The binder covered a patch of mixed structure on its target, a proteinase inhibitor I42 chagasin domain-containing protein from Pseudonocardiaceae. The patch comprised a short helix near the N-terminus, the loop after it and parts of the neighbouring strands.

Target sequence: MALVHLSAADADGPTELHRGDTVELRLPESPTTGYRWRWRLPVTLRMLADEHVDAAMTGLDAPGSAGERRLAFDVTAAGLHELRAELARPWEGEAREALTFVLHAL

The binder was a nanobody (VHH), which began without a reliably predicted pose: QVQLQESGGGLVQAGGSLRLSCTTSGFTVDDIALSWFRQAPGEEREFVGRINRNSDRIRYADSVKGRFTISRDNAKNTFYLQMNSLKTEDTAVYYCAALEGDDVKRYWGQGTQVTVSS

Folding the sequences together gives this model.
Amino acid sequence: MALVHLSAADADGPTELHRGDTVELRLPESPTTGYRWRWRLPVTLRMLADEHVDAAMTGLDAPGSAGERRLAFDVTAAGLHELRAELARPWEGEAREALTFVLHAL
Amino acid sequence: QVQLQESGGGLVQAGGSLRLSCTTSGFTVDDIALSWFRQAPGEEREFVGRINRNSDRIRYADSVKGRFTISRDNAKNTFYLQMNSLKTEDTAVYYCAALEGDDVKRYWGQGTQVTVSS
């Protein structure tokens, strides 16, 4: 079982991994703007953590830089799994950005 | 101002080849992850392939794997989609889309038409 790290660079195309792997996805997020990530995970992706990590906690040195949203989950089944990530304000209907992560678990 | 422009589309016979270009401006080109998508009339936009900013990971949809190749030329700020062994089902408008660095804002080109005749 492995820990697989994903970022925005891993969107769109499939990432190959194994059943029983743990995934950690990190995406930029600035809560003061009101924009927050919302997720759509199939039941086969069992959530372990979903938290915002402030920029100072990440070790990044850029003043005013955004923190990040950290999502961690287990891949509990073989096959294709699709995770949808949408950046939106909770009071607005339309997402500002959307990314799709395709996981192919062997 | 950031811009992406596709070019190189056209009419080609099945079995033939085309090379599409996606010229970028306003980006730090070696920090771009670039995806190709396509859309046929009345269908949803379909992922074709992606090259990450380090060029260490290039991924393709199963429908095009082995026939299409993505590459980049940083000196020309240009990404390429080489399409070989074209089939009529490859007919679509092809779009490039870019993410820079760890940015999640995606920028899109205007599209270039590819038509594959039998």
């Amino acid at each position: 079982m492995a820990l697989v790290h994903l970022s925005a660079a891993d969107a769109d195309g499939p990432t190959e991994l194994h059943r029983g792997d743990t995934v950690e996805l990190r995406l930029p997020e600035s809560p003061t703007t009101g924009y927050r990530w919302r997720w759509r995970l199939p039941v086969t992706l069992r959530m372990l953590a979903d938290e915002h990590v402030d920029a100072a906690m990440t070790g990044l040195d850029a003043p005013g830089s955004a923190g990040e949203r950290r999502l961690a989950f287990d891949v509990t089944a073989a096959g294709l799994h699709e995770l949808r990530a949408e950046l939106a304000r909770p009071w607005e209907g339309e997402a500002r950005e959307a990314l799709t992560f395709v996981l192919h678990a062997l | 101002q950031v811009q992406l422009q596709e070019s190189g589309g056209g009419l080609v016979q099945a079995g033939g080849s085309l090379r599409l270009s996606c010229t970028t401006s306003g980006f730090t080109v070696d920090d771009i992850a670039l995806s190709w998508f396509r859309q046929a009339p009345g269908e949803e936009r379909e992922f074709v392939g992606r090259i990450n900013r380090n060029s260490d990971r290039i991924r393709y949809a199963d429908s095009v794997k082995g026939r299409f190749t993505i590459s980049r030329d940083n000196a020309k700020n240009t990404f390429y989609l080489q399409m070989n062994s074209l089939k009529t089902e490859d007919t679509a408008v092809y779009y490039c889309a870019a993410l820079e660095g760890d940015d999640v804002k995606r920028y899109w080109g205007q599209g270039t038409q590819v038509t594959v005749s039998s």

Residues are numbered sequentially along each chain, not by an antibody scheme. Every structure and every effect on binding described here was computed, and none was measured.

## Variant 1: position 101

Once Gly101 to Leu was made in CDR3, the binder was predicted to grip the target far more tightly than the starting design. A defined pose emerged, with Leu101 against Ala8 and Ala9 of the target helix. Leucine probably supplied a nonpolar cover for those methyl groups, and may also have steadied a loop that glycine had left flexible. This became the working design.

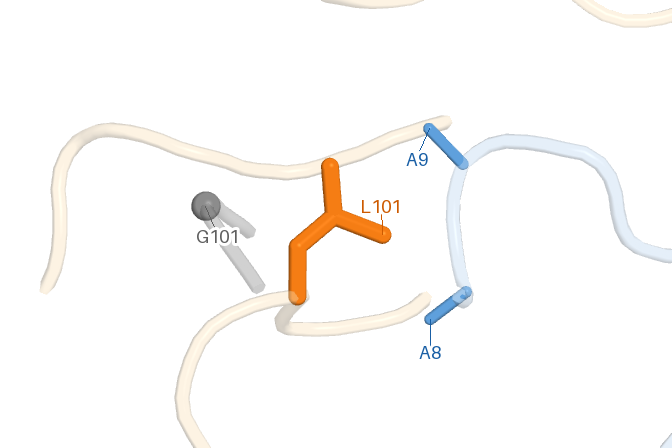
Gly101 to Leu, with the old residue in gray, the new one in orange, and target Ala8 and Ala9 in blue. These views use one predicted model apiece and draw its polar contacts as dashes; the description keeps to bonds found in a majority of the models.

## Variant 2: positions 50 and 99

The variant carrying Arg50 to Tyr and Leu99 to Pro lost much of its predicted affinity and was dropped. No reliable pose remained. In CDR2, Arg50 had hydrogen-bonded to the backbone of target Ala8 and Ala11, rested against Ala9 and Ala11, and formed a salt bridge with Asp12. The binder's Leu99 had lain against the target's Leu99. Tyrosine lacks the charge and proline constrains the backbone, so either could have been responsible.

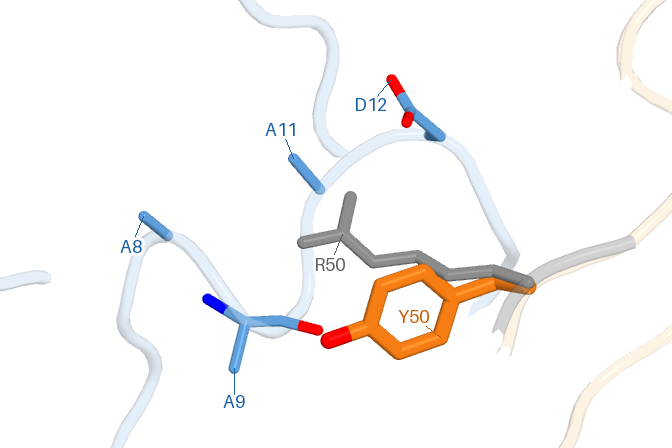
Arg50 to Tyr, overlaid on the earlier pose, with target Ala8, Ala9, Ala11 and Asp12.

## Variant 3: positions 57 and 99

With Arg57 to Glu and Leu99 to Val, the binder was expected to bind far less tightly than the working design, which was retained. The variant could not be placed with confidence. Glutamate put a like charge where Arg57 had paired with target Asp10, and valine may have been too short to reach target Leu99.

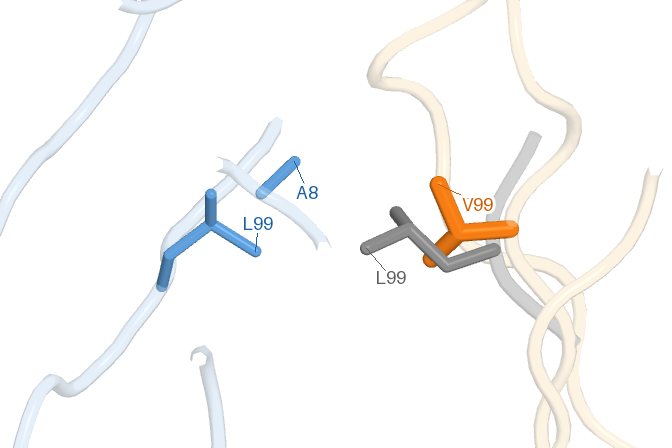
Binder Leu99 to Val, overlaid on the earlier pose, with target Ala8 and Leu99.

## Variant 4: positions 57 and 101

Introducing Arg57 to Val and Leu101 to Trp brought a large decline in computed binding, and neither was kept. The pose became uncertain. Valine could not preserve the salt bridge to target Asp10, and tryptophan may have been too bulky for leucine's place on target Ala8 and Ala9.

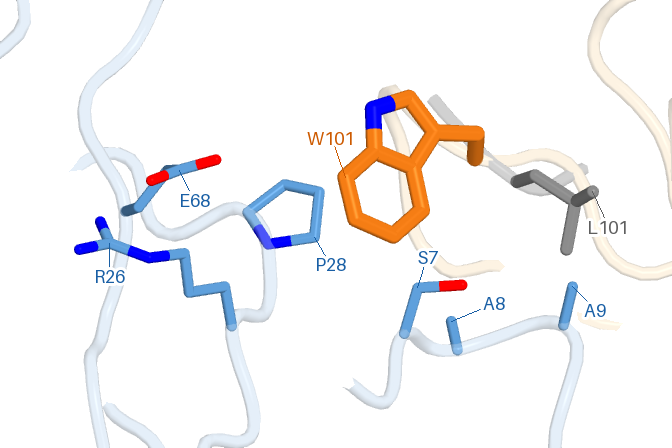
Leu101 to Trp among target residues including Ala8, Ala9 and Pro28.

## Variant 5: position 57

The model output for Arg57 to Gln was essentially unaltered binding, so the working design stood. Gln57 made no lasting contact in place of the salt bridge to target Asp10. Binder Arg50 lost its bonds to target Ala8 and Asp12 but settled against Asp10, while binder Arg59 gained a hydrogen bond to target Thr15. Arg57 looked dispensable, which cast suspicion on the tryptophan in the previous variant.

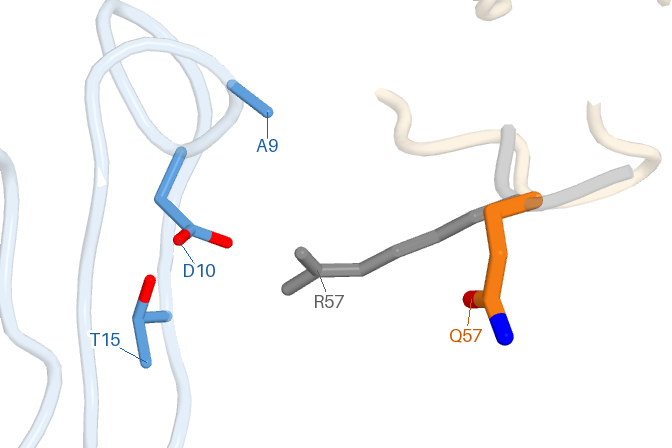
Arg57 to Gln, with target Ala9, Asp10 and Thr15.

## Variant 6: position 57

When Arg57 to Asn was introduced, predicted binding stayed about the same. The salt bridge to target Asp10 disappeared again, as did the one between binder Arg50 and target Asp12, this time with no new contacts. Both ion pairs apparently contributed little overall. Arg57 stayed in the working design.

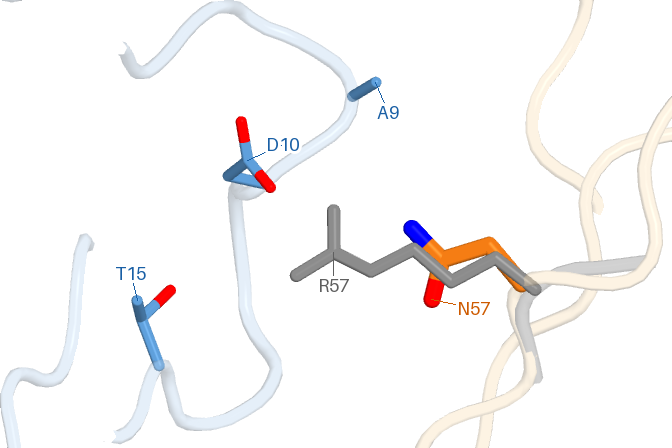
Arg57 to Asn, with target Ala9, Asp10 and Thr15.

## Variant 7: position 106

Once Arg106 to Asn was made, the modelled grip was far looser, and the substitution was discarded. Arg106 had formed a salt bridge with target Asp12 and a backbone hydrogen bond with Glu97, and without it no dependable pose was found. Its length and charge probably let CDR3 span the target's loop and strand, which a short, neutral asparagine could not do.

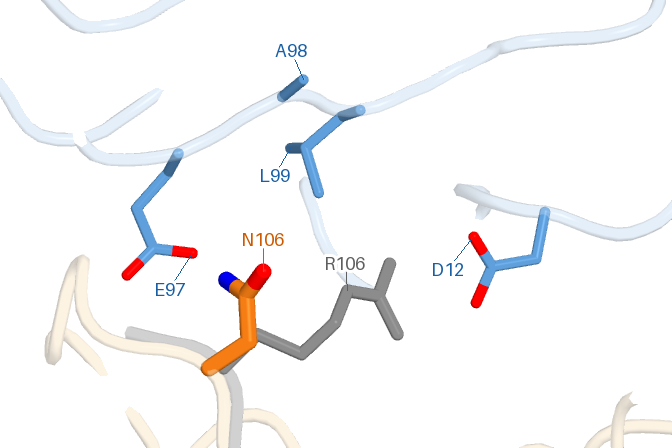
Arg106 to Asn, overlaid on the earlier pose, with target Asp12, Glu97, Ala98 and Leu99.

## Variant 8: positions 50 and 106

The Arg50 to Ser and Arg106 to Leu variant lost a great deal of predicted affinity and was set aside. The binder adopted a different pose, with Leu106 against target Leu80 and His104 and Ser50 lacking a stable partner. Removing both arginines that had paired with target Asp12 plausibly released the original arrangement.

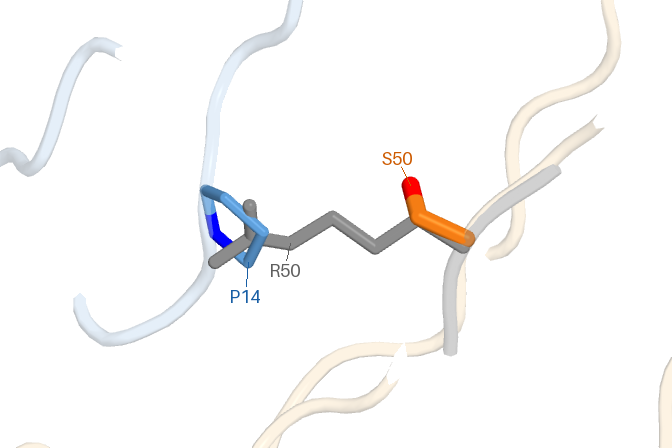
Arg50 to Ser, with the earlier binder overlaid on the variant's pose and target Pro14 drawn.

## Variant 9: positions 104 and 106

The Val104 to Arg and Arg106 to His variant was expected to bind much less tightly and was not kept. It had no trustworthy pose. Val104 had nestled against target Pro28, Trp37 and Leu99, with a backbone hydrogen bond to Arg96. That nonpolar cluster seemed a poor home for arginine, although a shorter, mostly neutral histidine facing target Asp12 could also have explained the loss.

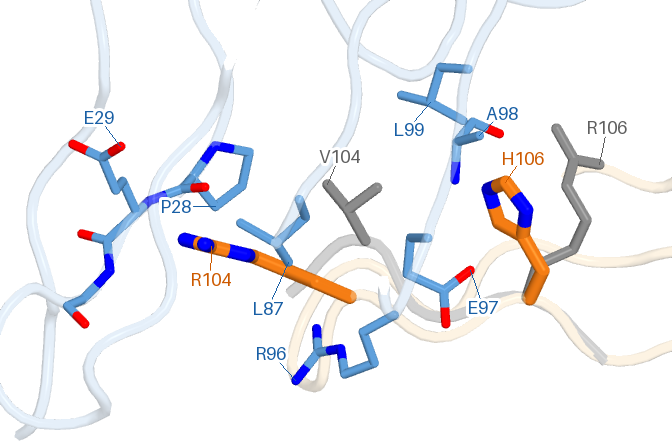
Val104 to Arg and Arg106 to His, overlaid on the earlier pose, with target residues including Pro28, Arg96, Glu97 and Leu99.

## Variant 10: positions 58 and 105

Introducing Ile58 to Thr and Lys105 to Arg gave an improvement in computed binding, and both entered the working design. Neither residue at 58 held a steady contact. Lys105 had only grazed target Glu97, whereas Arg105 lay against target Arg96. Arginines can stack despite their like charges, and a new salt bridge from binder Asp103 to that same Arg96 may have eased the repulsion. Binder Phe47 also gained contact with target Pro14, while binder Ser35 lost its hydrogen bond to target Asp12.

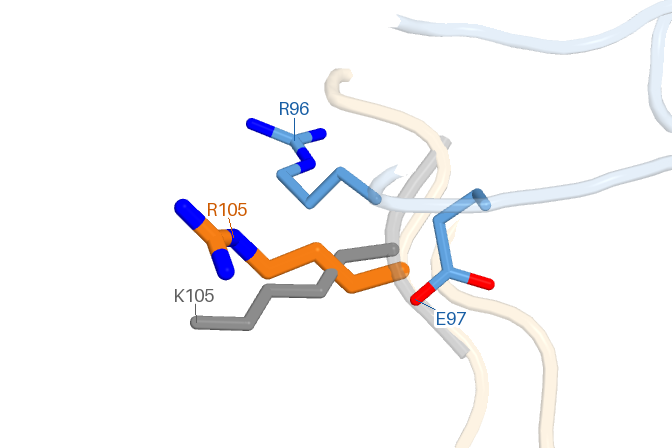
Lys105 to Arg, with target Arg96 and Glu97.

## Variant 11: positions 101 and 103

For Leu101 to Pro with Asp103 to Ile, the model indicated greatly impaired binding, and the pair was dropped. Proline merely brushed target Ala8, Ala9 and Pro28, where leucine had covered the two alanines. Ile103 made a backbone hydrogen bond to target Arg96 in place of the salt bridge. Either the thinner packing or the missing charge could have mattered.

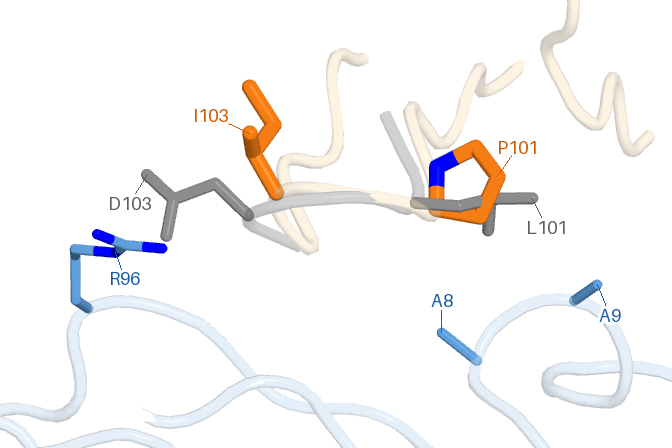
Leu101 to Pro and Asp103 to Ile, with target Ala8, Ala9 and Arg96.

## Variant 12: positions 29 and 58

When Val29 to Ser in CDR1 and Thr58 to Ile were introduced, predicted binding hardly moved, and the working design was unchanged. Neither position engaged the target consistently, before or after. Since restoring Ile58 had no evident cost, Arg105 was the likelier source of the gain in variant 10.

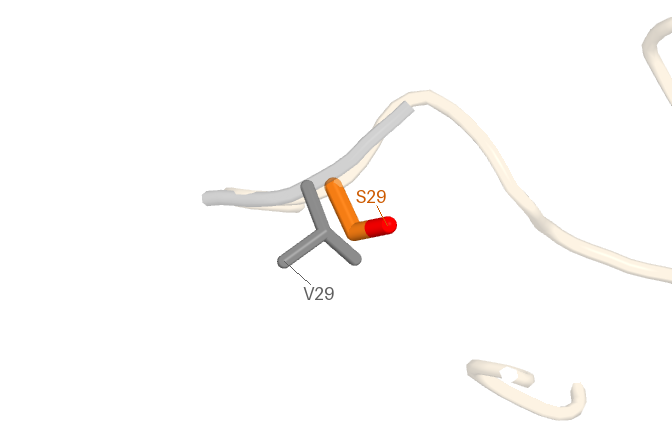
Val29 to Ser, with no target residue near enough to draw.

## Variant 13: positions 103 and 105

Once Asp103 to Ser and Arg105 to Lys were made, the binder was predicted to grip more loosely, so neither was adopted. Ser103 scarcely reached target Arg96, and Lys105 only skimmed target Glu97. Binder Val104 also lost its backbone hydrogen bond to Arg96, and binder Phe47 left target Pro14. The decline probably reflected a reduced hold around Arg96.

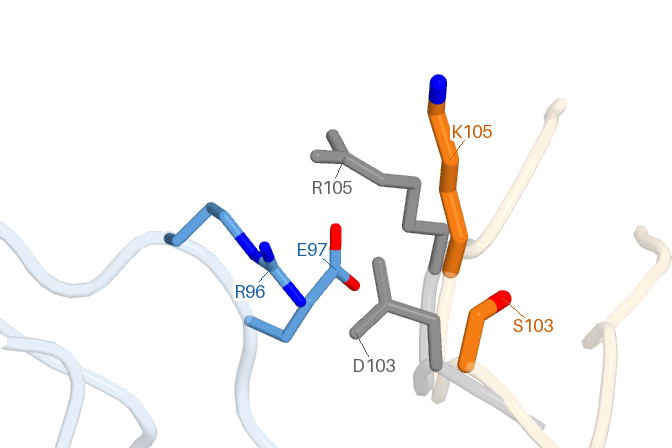
Arg105 to Lys and Asp103 to Ser, with target Arg96 and Glu97.

## Variant 14: positions 52 and 56

The Asn52 to Leu and Asp56 to Gly variant gained predicted affinity and became the working design. The contacts did not explain this. Position 52 still made only glancing contact with target Ala9, position 56 still had no steady partner, and binder Arg50 lost its hydrogen bond to the backbone of target Ala11. A more favorable CDR2 conformation was one possibility.

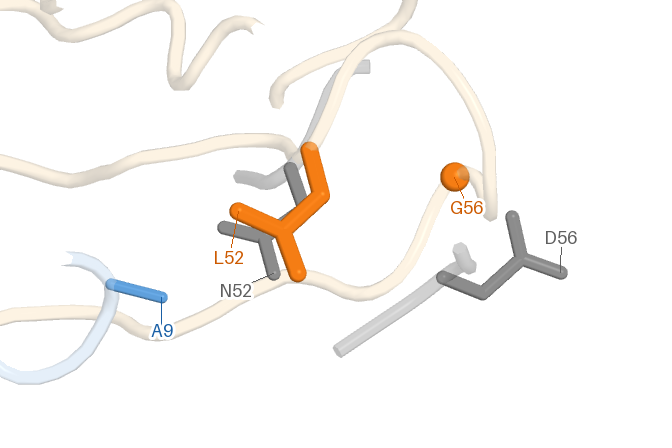
Asn52 to Leu and Asp56 to Gly, with target Ala9.

## Variant 15: positions 29 and 103

The Val29 to Thr and Asp103 to Ile variant was expected to bind about as well as the working design, and was not carried forward. Position 29 remained without a stable contact. Ile103 gave up the salt bridge to target Arg96 but preserved the backbone hydrogen bond. That tolerance suggested proline had been the main problem in variant 11, although CDR2 had since changed.

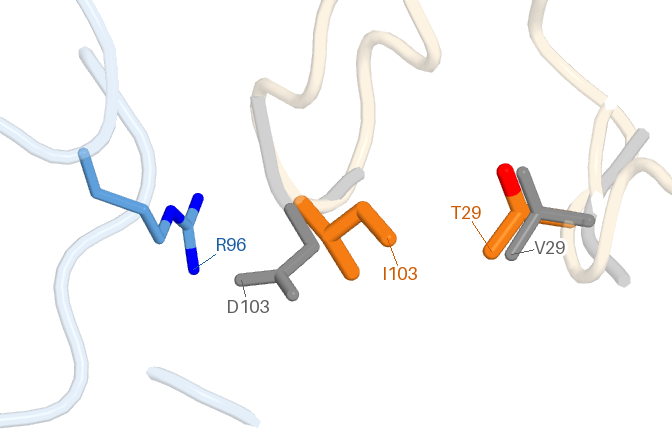
Asp103 to Ile and Val29 to Thr, with target Arg96.

## Variant 16: positions 59 and 104

When Arg59 to His and Val104 to Arg were introduced, computed binding weakened sharply, and both were rejected. No convincing pose survived. Arg59 had lain along target Asp10 and Gly13, forming a salt bridge with the aspartate that histidine was unlikely to maintain. Arg104 again brought bulk and charge to valine's seat on target Pro28, Trp37 and Leu99, though it was never tested alone.

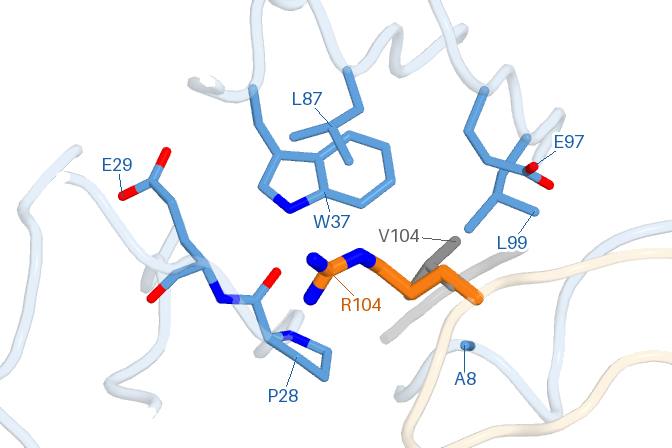
Val104 to Arg among target residues including Pro28, Trp37 and Leu99.

## The resulting design

The best design was variant 14, with a confidently modelled interface and far better predicted binding than the start. It carried Asn52 to Leu, Asp56 to Gly, Ile58 to Thr, Gly101 to Leu and Lys105 to Arg.

Final sequence: QVQLQESGGGLVQAGGSLRLSCTTSGFTVDDIALSWFRQAPGEEREFVGRILRNSGRTRYADSVKGRFTISRDNAKNTFYLQMNSLKTEDTAVYYCAALELDDVRRYWGQGTQVTVSS

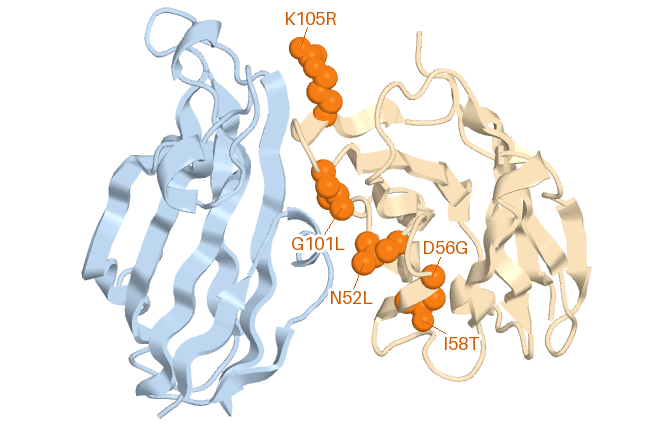
The whole final complex, with the target in pale blue, the binder in pale orange and side chains that differ from the start as orange spheres.

The predictions favored a CDR3 with aliphatic side chains of moderate size: Leu101 over target Ala8 and Ala9, Val104 against target Pro28, Trp37 and Leu99, and binder Leu99 against target Ala8 and Leu99. They also favored arginine at 106 to pair with target Asp12, and probably at 105 to lie along target Arg96. In support, binder Arg50 bonded to the helix backbone at target Ala9, binder Arg59 paired with target Asp10, and framework Phe37 and Phe47 covered the target loop from Asp12 to Pro14. Of these preferences, only those at 101 and 106 rested on single substitutions.

Binder positions 29 and 58 appeared tolerant, 57 accepted neutral amides, and 103 could apparently do without its charge. The predictions argued against glycine at 101 and against replacing Arg106. With less certainty, because the substitutions came in pairs, they also disfavored proline or tryptophan at 101, proline or valine at 99, arginine at 104, and the removal of Arg50 or Arg59.